# Varying a minibinder against a DUF4364 protein

The target is a DUF4364 domain-containing protein from Lachnospiraceae.

Target sequence: MTGKAFLMSQQLKTLYKLMTMYTLSRVDFALTNRQITNLFLDLGYTNYFNVQYALGDLVDAGLVHEEAYPDYRYYALTQSGQESIDALRSTLSASIRADIDDYLKKNRLEFREAVSSRTEYYKTTEGDWAVRCRVMEHTTALIDLTLIVPNETQAKVVAHEWKENCQEVYALIIRKLTQPDHIDRIVEEENP

Starting binder: MLDKPFEEFTNEELEAYNEELTILYFKAKKEKSGEELDKIAKQYFETLERMFKVYEKRKKEAEQ

The two are predicted to dock like this:
């Protein structure tokens, strides 16, 4: 009785962890708890509680990294997590992988509506071109960067690619600049 | 919403309320958008998080 229920629960927990890692492997940027949870809910695979257990287990195992902000938690694969899903991808059925891929494609438009991109470019006094790239949440800029490029053609390309890829760039920046190992190293340097 | 704290819910009540709130959330996703939906979603996730903490604490205590 208890052993059989444990095995079934463990099998479902493993499935949800694999789905979560697969989802994170299909995007270049971190996803919020809400985005990951809504994927499972919308596809009808499980409920809020089971998603939180899977995320917690993955974070505890070092396969997923969690970054907390006042109103959001972001999740991304660690190097170990990426290696794990690369090795285990085939254990996830093709239909589940297709469901996730289709959901992510469809919902990229919903993510854009919650976070919008702004970009503009102009010629500098030095003769180069500046491209200002922003990720906006309402009136707040989450990212505001300026790239200098040598000509207008390259400025247009940068502006276009920003519009198409801003969420992925945002997630990459967050992952690179908020890695747990880097934060621990900084704390140790400040307290020798 | 309910007049009693989640700590007074049984596990069965927490699971049933989870299902009820999820049905209401799906209804809101079909019928609403923009800031109204964002407010409902925020309330849904905050409520479920509080419920989850109660449920998780009980399961850890039962496993000891």
């Amino acid at each position: 009785m208890t052993g059989k229920a444990f095995l079934m629960s463990q099998q479902l927990k493993t499935l949800y962890k694999l789905m979560t890692m697969y989802t994170l492997s299909r995007v270049d940027f971190a996803l919020t708890n809400r985005q990951i949870t809504n994927l499972f809910l919308d596809l009808g695979y499980t409920n809020y509680f089971n998603v939180q257990y899977a995320l917690g287990d993955l974070v505890d195992a070092g396969l997923v990294h969690e970054e907390a902000y006042p109103d959001y938690r972001y999740y991304a694969l660690t190097q170990s997590g990426q290696e794990s899903i690369d090795a285990l991808r085939s254990t996830l059925s093709a239909s589940i992988r297709a469901d996730i891929d289709d959901y992510l494609k469809k919902n990229r438009l919903e993510f854009r509506e919650a976070v919008s991109s702004r970009t503009e470019y102009y010629k500098t006094t030095e003769g180069d071109w500046a491209v200002r790239c922003r990720v906006m949440e309402h009136t707040t800029a989450l990212i505001d960067l300026t790239l200098i490029v040598p000509n207008e053609t390259q400025a247009k390309v940068v502006a276009h690619e920003w519009k198409e890829n801003c969420q992925e760039v945002y997630a990459l920046i967050i992952r690179k600049l908020t890695q747990p190992d880097h934060i621990d190293r900084i704390v140790e340097e400040e307290n020798p | 919403m309910l007049d009693k704290p989640f700590e007074e819910f049984t596990n069965e009540e927490l699971e049933a309320y989870n299902e009820e709130l999820t049905i209401l959330y799906f209804k809101a996703k079909k019928e609403k958008s923009g800031e109204e939906l964002d407010k409902i979603a925020k309330q849904y996730f905050e409520t479920l998080e509080r419920m989850f903490k109660v449920y998780e604490k009980r399961k850890k205590e039962a496993e000891q």

Every structure described here, and every gain, loss or tie in binding, is a computational estimate rather than a measurement.

## Round 1: Glu56 to Arg

The starting binder is our first template, the best design so far, on which each round builds. Its Glu56, in helix 2, only grazes target Tyr53. Is the Arg variant the better binder?

Prediction: Yes, better, and it becomes the template. Arg56 packs against Tyr53, probably because its long side chain and flat, charged tip suit an aromatic ring.

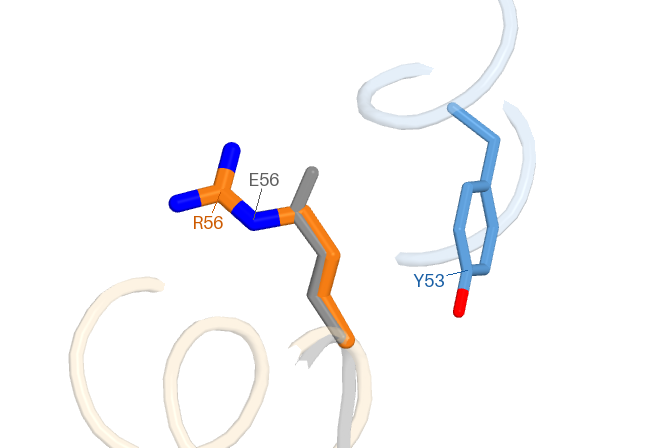
Glu56 to Arg beside target Tyr53, with the old side chain overlaid in gray, the new one in orange and the target's in blue. Only one of the repeated predictions is pictured each time, with dashes for its possible hydrogen bonds; the description keeps to bonds found in a majority of the models.

## Round 2: Phe45 to Lys, Phe52 to Gly

In helix 2, Phe45 lies against target Arg34, Thr37, Asn38 and Tyr48, while Phe52 meets target Phe49, Gln52 and Tyr53. Is the effect of Lys45 and Gly52 on affinity positive, negative or null?

Prediction: Strongly negative, with no reliable bound arrangement. Losing both rings probably removes much of the buried surface, though neither mutation is tested alone.

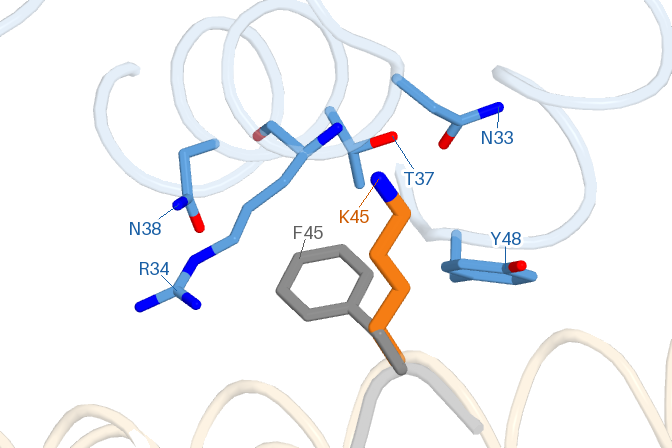
Phe45 to Lys, overlaid on the template's pose near target Arg34, Thr37, Asn38 and Tyr48.

## Round 3: Asn18 to Ile, Glu35 to Asp

Asn18, in helix 1, rests on target Phe49; Glu35, in helix 2, has no lasting partner. How do Ile18 and Asp35 alter recognition of the target?

Prediction: Recognition worsens sharply, and the binder cannot be placed with confidence. Position 18 is the likelier cause, since it touches the target, but Asp35 could also weaken its helix.

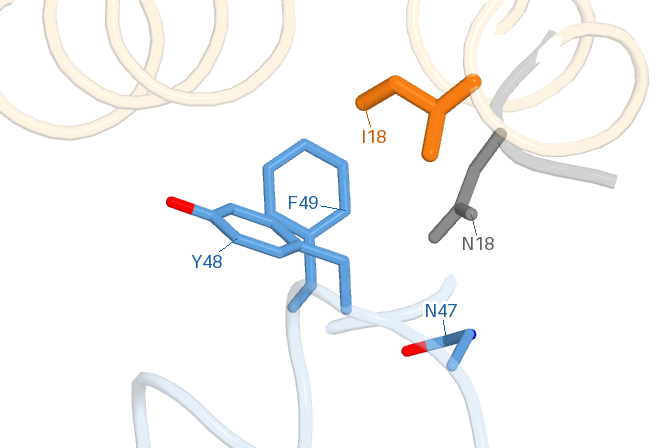
Asn18 to Ile near target Asn47, Tyr48 and Phe49.

## Round 4: Asp38 to Pro, Glu49 to Lys

These helix 2 acids form salt bridges with target Arg34 and Arg73, respectively. How do Pro and Lys in their places look for binding?

Prediction: Very poor; binding deteriorates and no dependable pose emerges. Neither replacement can pair with arginine, Lys49 may repel it, and proline may distort the helix.

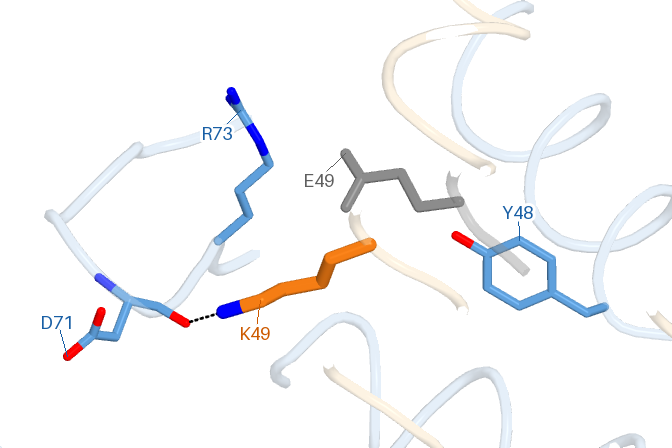
Glu49 to Lys near target Tyr48, Asp71 and Arg73.

## Round 5: Lys42 to Glu, Leu48 to Met

In helix 2, Lys42 makes no consistent contact, while Leu48 sits against target Tyr48 and Phe49. Do Glu42 and Met48 make a better binder?

Prediction: No, a worse one. Glu42 gains a salt bridge to target Arg34, but Met48 reaches only Tyr48, and binder Lys29 loses its hydrogen bond to target Asn38. Those losses may outweigh the new charge pair.

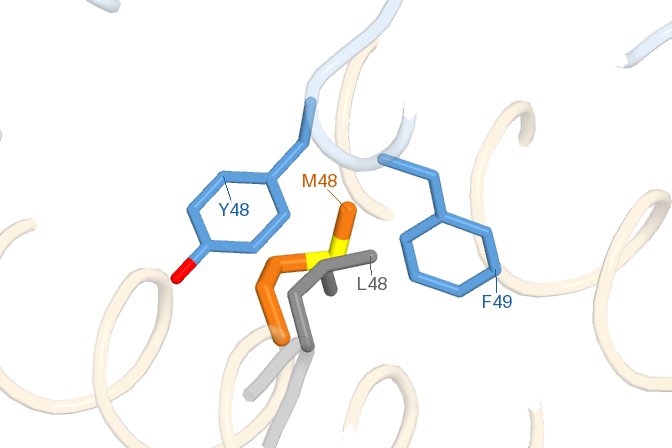
Leu48 to Met beside target Tyr48 and Phe49.

## Round 6: Asp38 to Asn

Binder Asp38 pairs with target Arg34, and Asn offers a similar shape without the charge. Does affinity rise, fall or hold?

Prediction: It falls. The new Asn merely brushes Arg34, and binder Lys29 again loses its hydrogen bond. The negative charge appears to matter here.

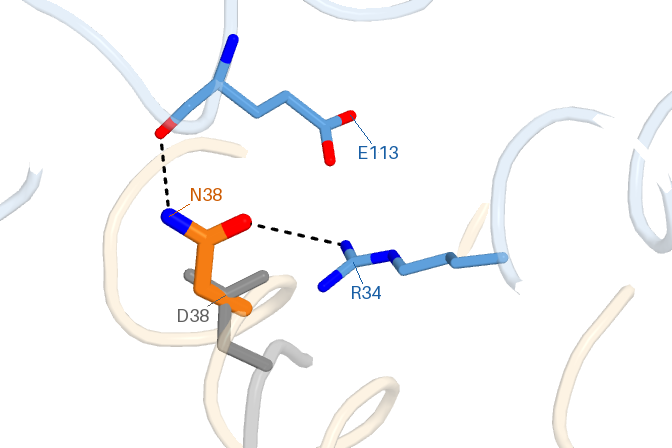
Asp38 to Asn near target Arg34 and Glu113.

## Round 7: Phe26 to Tyr, Lys59 to Glu

Phe26, in helix 1, covers target Leu41 and Asp42; Lys59, late in helix 2, skims target Tyr53. What do Tyr26 and Glu59 do to recognition?

Prediction: Recognition improves, and both mutations join the template. Glu59 packs against Tyr53 and hydrogen-bonds to it, whereas Tyr26 holds no steady contact and binder Lys29 loses its bond to target Asn38. The contacts suggest Glu59 supplies the gain, although no variant isolates it.

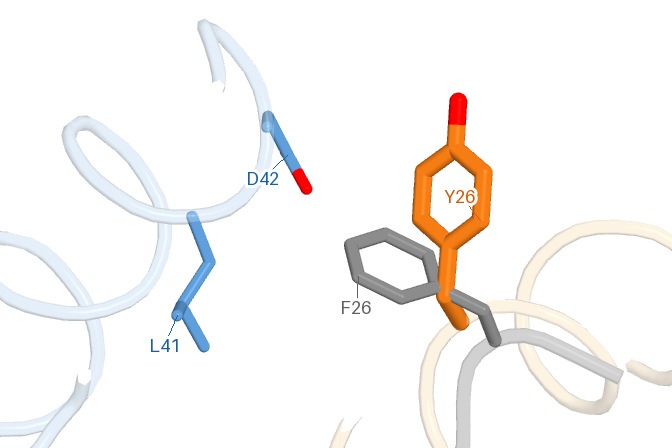
Phe26 to Tyr beside target Leu41 and Asp42.

## Round 8: Phe45 to Val, Met51 to Val

In helix 2, Phe45 contacts target Arg34, Thr37 and Tyr48, and Met51 contacts target Phe49. How do two valines look for binding?

Prediction: Very poor, with no trustworthy bound structure. Valine is short and branches near the backbone, so it may both leave gaps and destabilize the helix.

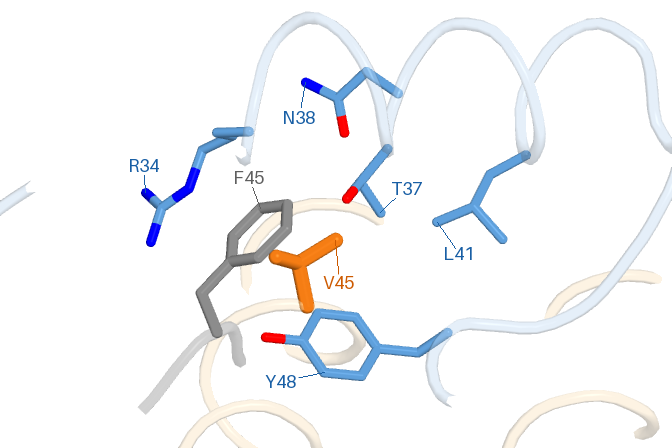
Phe45 to Val among target Arg34, Thr37, Asn38, Leu41 and Tyr48.

## Round 9: Tyr44 to Thr

Tyr44, in helix 2, touches target Leu41 and Tyr48 only lightly. Is the Thr variant the better binder?

Prediction: No, far worse. Thr44 has no stable partner, binder Leu48 leaves target Phe49, and binder Asn18 and Glu19 gain hydrogen bonds to target Asn47. This rearrangement suggests that the large ring helps seat the binder.

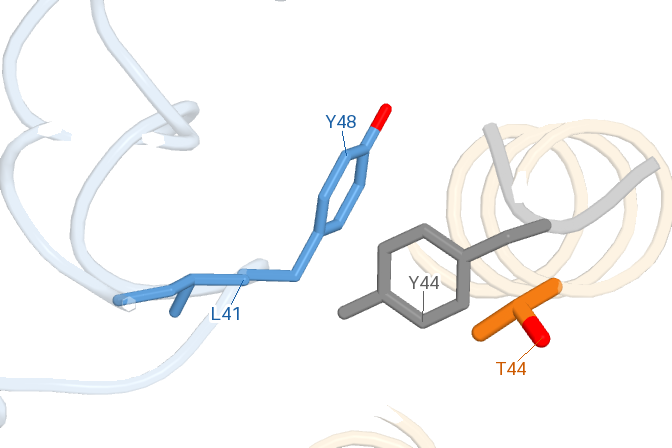
Tyr44 to Thr near target Leu41 and Tyr48.

## Round 10: Leu14 to Met, Glu59 to Ile

Leu14, in helix 1, grazes target Phe49, while Glu59 hydrogen-bonds to target Tyr53. Is the effect of Met14 and Ile59 on affinity positive, negative or null?

Prediction: Negative. Ile59 cannot make that bond and scarcely reaches Tyr53. Binder Met14 and Tyr55 now meet target Phe6, and binder Glu15 meets target Ala5, but binder Asn18 and Leu48 lose Phe49. The new contacts apparently fail to compensate.

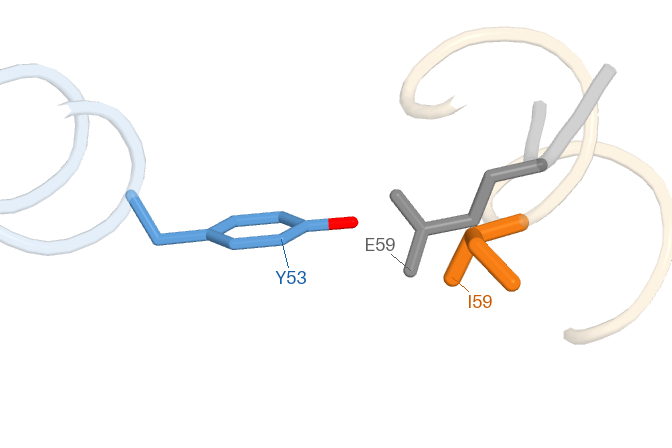
Glu59 to Ile beside target Tyr53.

## Round 11: Tyr26 to Leu, Lys42 to Asp

Neither of these binder residues engages the target steadily. How do Leu26 and Asp42 alter recognition?

Prediction: Recognition improves, and the template takes both. Leu26 nestles against target Leu41, binder Asp42 forms a salt bridge with target Arg34, and binder Lys29 regains its hydrogen bond to target Asn38. Hydrophobic fit and charge pairing may both contribute.

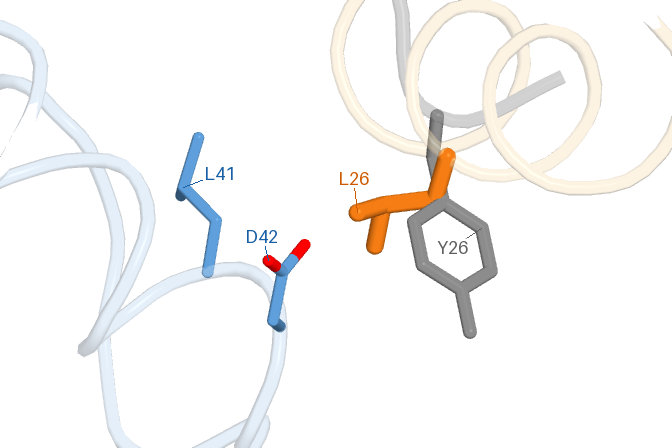
Tyr26 to Leu beside target Leu41 and Asp42.

## Round 12: Asp42 to Glu, Phe52 to Pro

Binder Asp42 pairs with target Arg34, and Phe52 spans target Phe49, Gln52 and Tyr53. What is the outlook for binding with Glu42 and Pro52?

Prediction: Binding deteriorates greatly, leaving no convincing pose. Glu42 can reach Arg34, as round 5 shows, so suspicion falls on proline, which removes an aromatic surface and may kink helix 2.

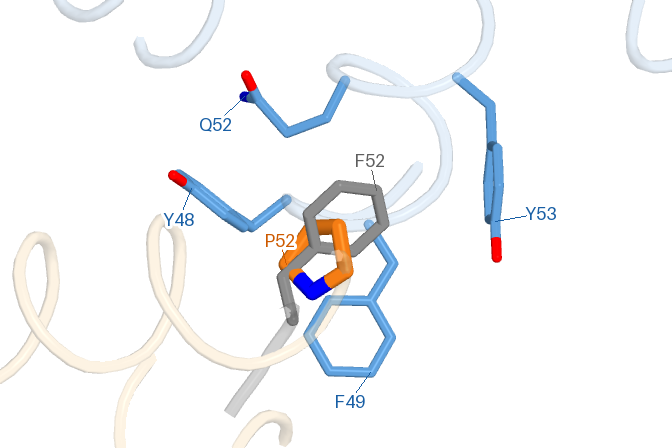
Phe52 to Pro, overlaid on the template's pose near target Tyr48, Phe49, Gln52 and Tyr53.

## Round 13: Tyr25 to Gln

Tyr25, in helix 1, hydrogen-bonds to target Asn38 and leans on target Leu41. Does Gln make the better binder?

Prediction: No, a much worse one. Gln25 keeps neither contact. Although it can form hydrogen bonds, it probably lacks the reach and broad surface that let tyrosine do both jobs.

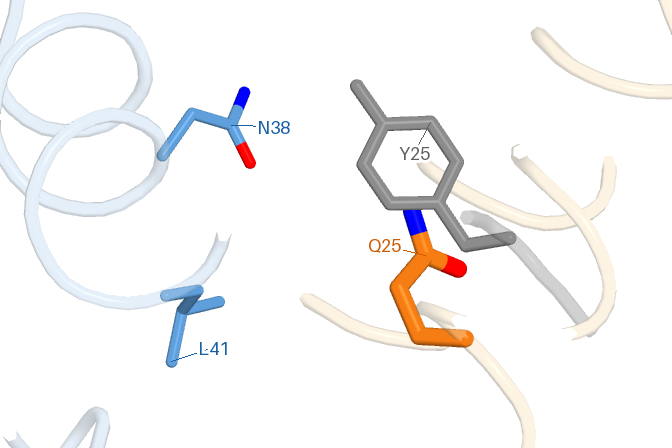
Tyr25 to Gln beside target Asn38 and Leu41.

## Round 14: Lys29 to Ile

Lys29, in helix 1, hydrogen-bonds to target Asn38 and forms a salt bridge with target Asp42. Does Ile raise affinity, lower it or leave it alone?

Prediction: It lowers affinity. Ile29 loses both interactions, as expected without an amino group, and new packing of binder Tyr25 against Asn38 seems insufficient to replace them.

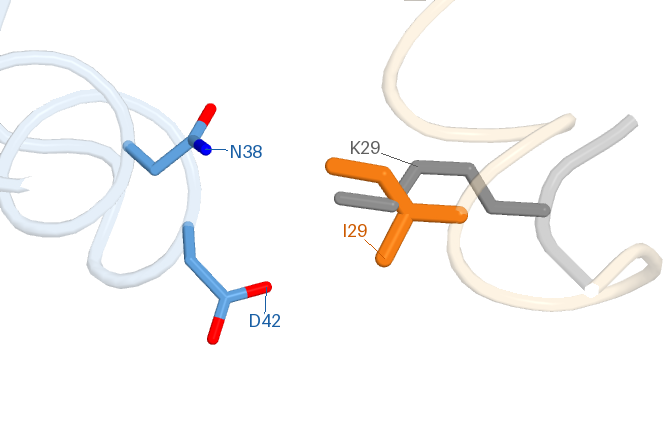
Lys29 to Ile near target Asn38 and Asp42.

## Round 15: Met51 to Ile, Phe52 to Leu

Both binder residues press on target Phe49, and Phe52 also meets target Gln52 and Tyr53. How do Ile51 and Leu52 change recognition?

Prediction: Recognition worsens. Both keep their partners, Leu52 adds target Tyr48, and binder Tyr55 adds target Phe6, so the contacts alone do not explain the decline.

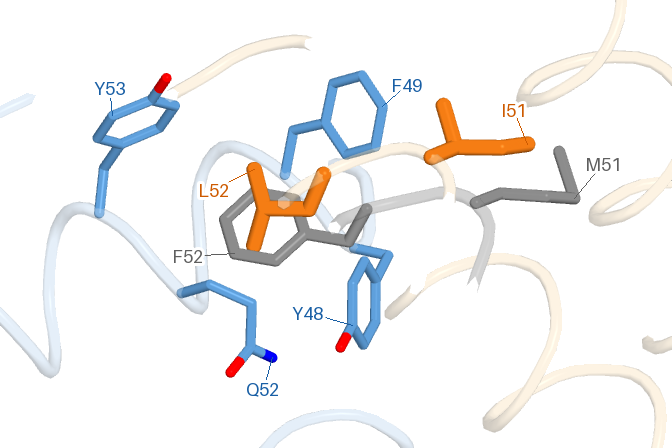
Met51 to Ile and Phe52 to Leu beside target Tyr48, Phe49, Gln52 and Tyr53.

## Round 16: Phe45 to Tyr

Binder Phe45 sits among target Arg34, Thr37, Asn38 and Tyr48. How does adding tyrosine's hydroxyl look for binding?

Prediction: Unremarkable, with binding about the same, so the template keeps Phe. Tyr45 hydrogen-bonds to Asn38 and packs against the other three, suggesting that the ring matters more than the hydroxyl.

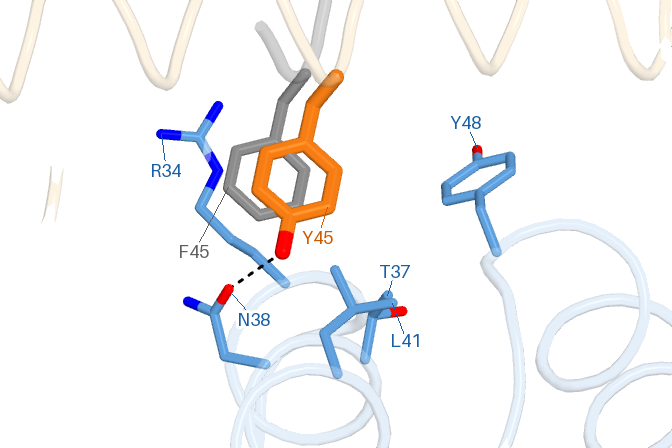
Phe45 to Tyr among target Arg34, Thr37, Asn38, Leu41 and Tyr48.

## What does this target want from a binder?

The best design is the round 11 template, predicted to bind far better than the start. It carries Phe26 to Leu, Lys42 to Asp, Glu56 to Arg and Lys59 to Glu.

Final binder: MLDKPFEEFTNEELEAYNEELTILYLKAKKEKSGEELDKIADQYFETLERMFKVYRKREKEAEQ

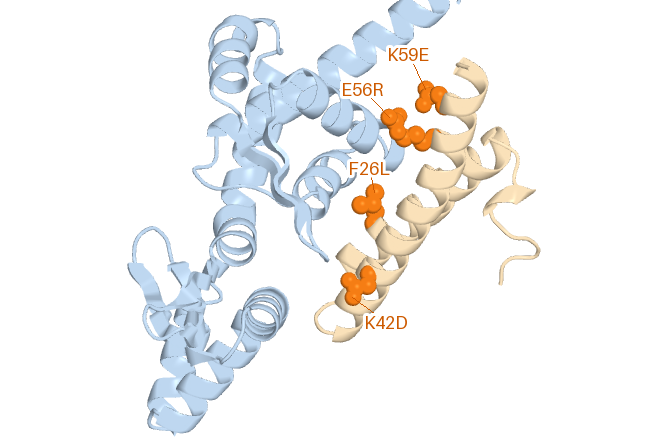
The final complex, with the target pale blue, the binder pale orange and side chains that differ from the start as orange spheres.

The predictions favor a large hydrophobic face on binder helix 2: Phe or Tyr at 45, Tyr44 beside it, and Leu48, Met51 and Phe52 around target Tyr48, Phe49 and Tyr53. On helix 1, they favor Tyr25 and Lys29 facing target Asn38, Leu41 and Asp42, with Asn18 and Leu26 supported only by paired mutations.

Around this core, they favor binder acids at 38, 42 and 49, toward target Arg34 and Arg73, and Arg56 and Glu59 near target Tyr53. Of these, only positions 38 and 56 are tested singly, and neither is among the final design's main contacts. The predictions argue against shrinking the central aromatics, removing charges that pair with the target, or putting Pro or Gly into helix 2.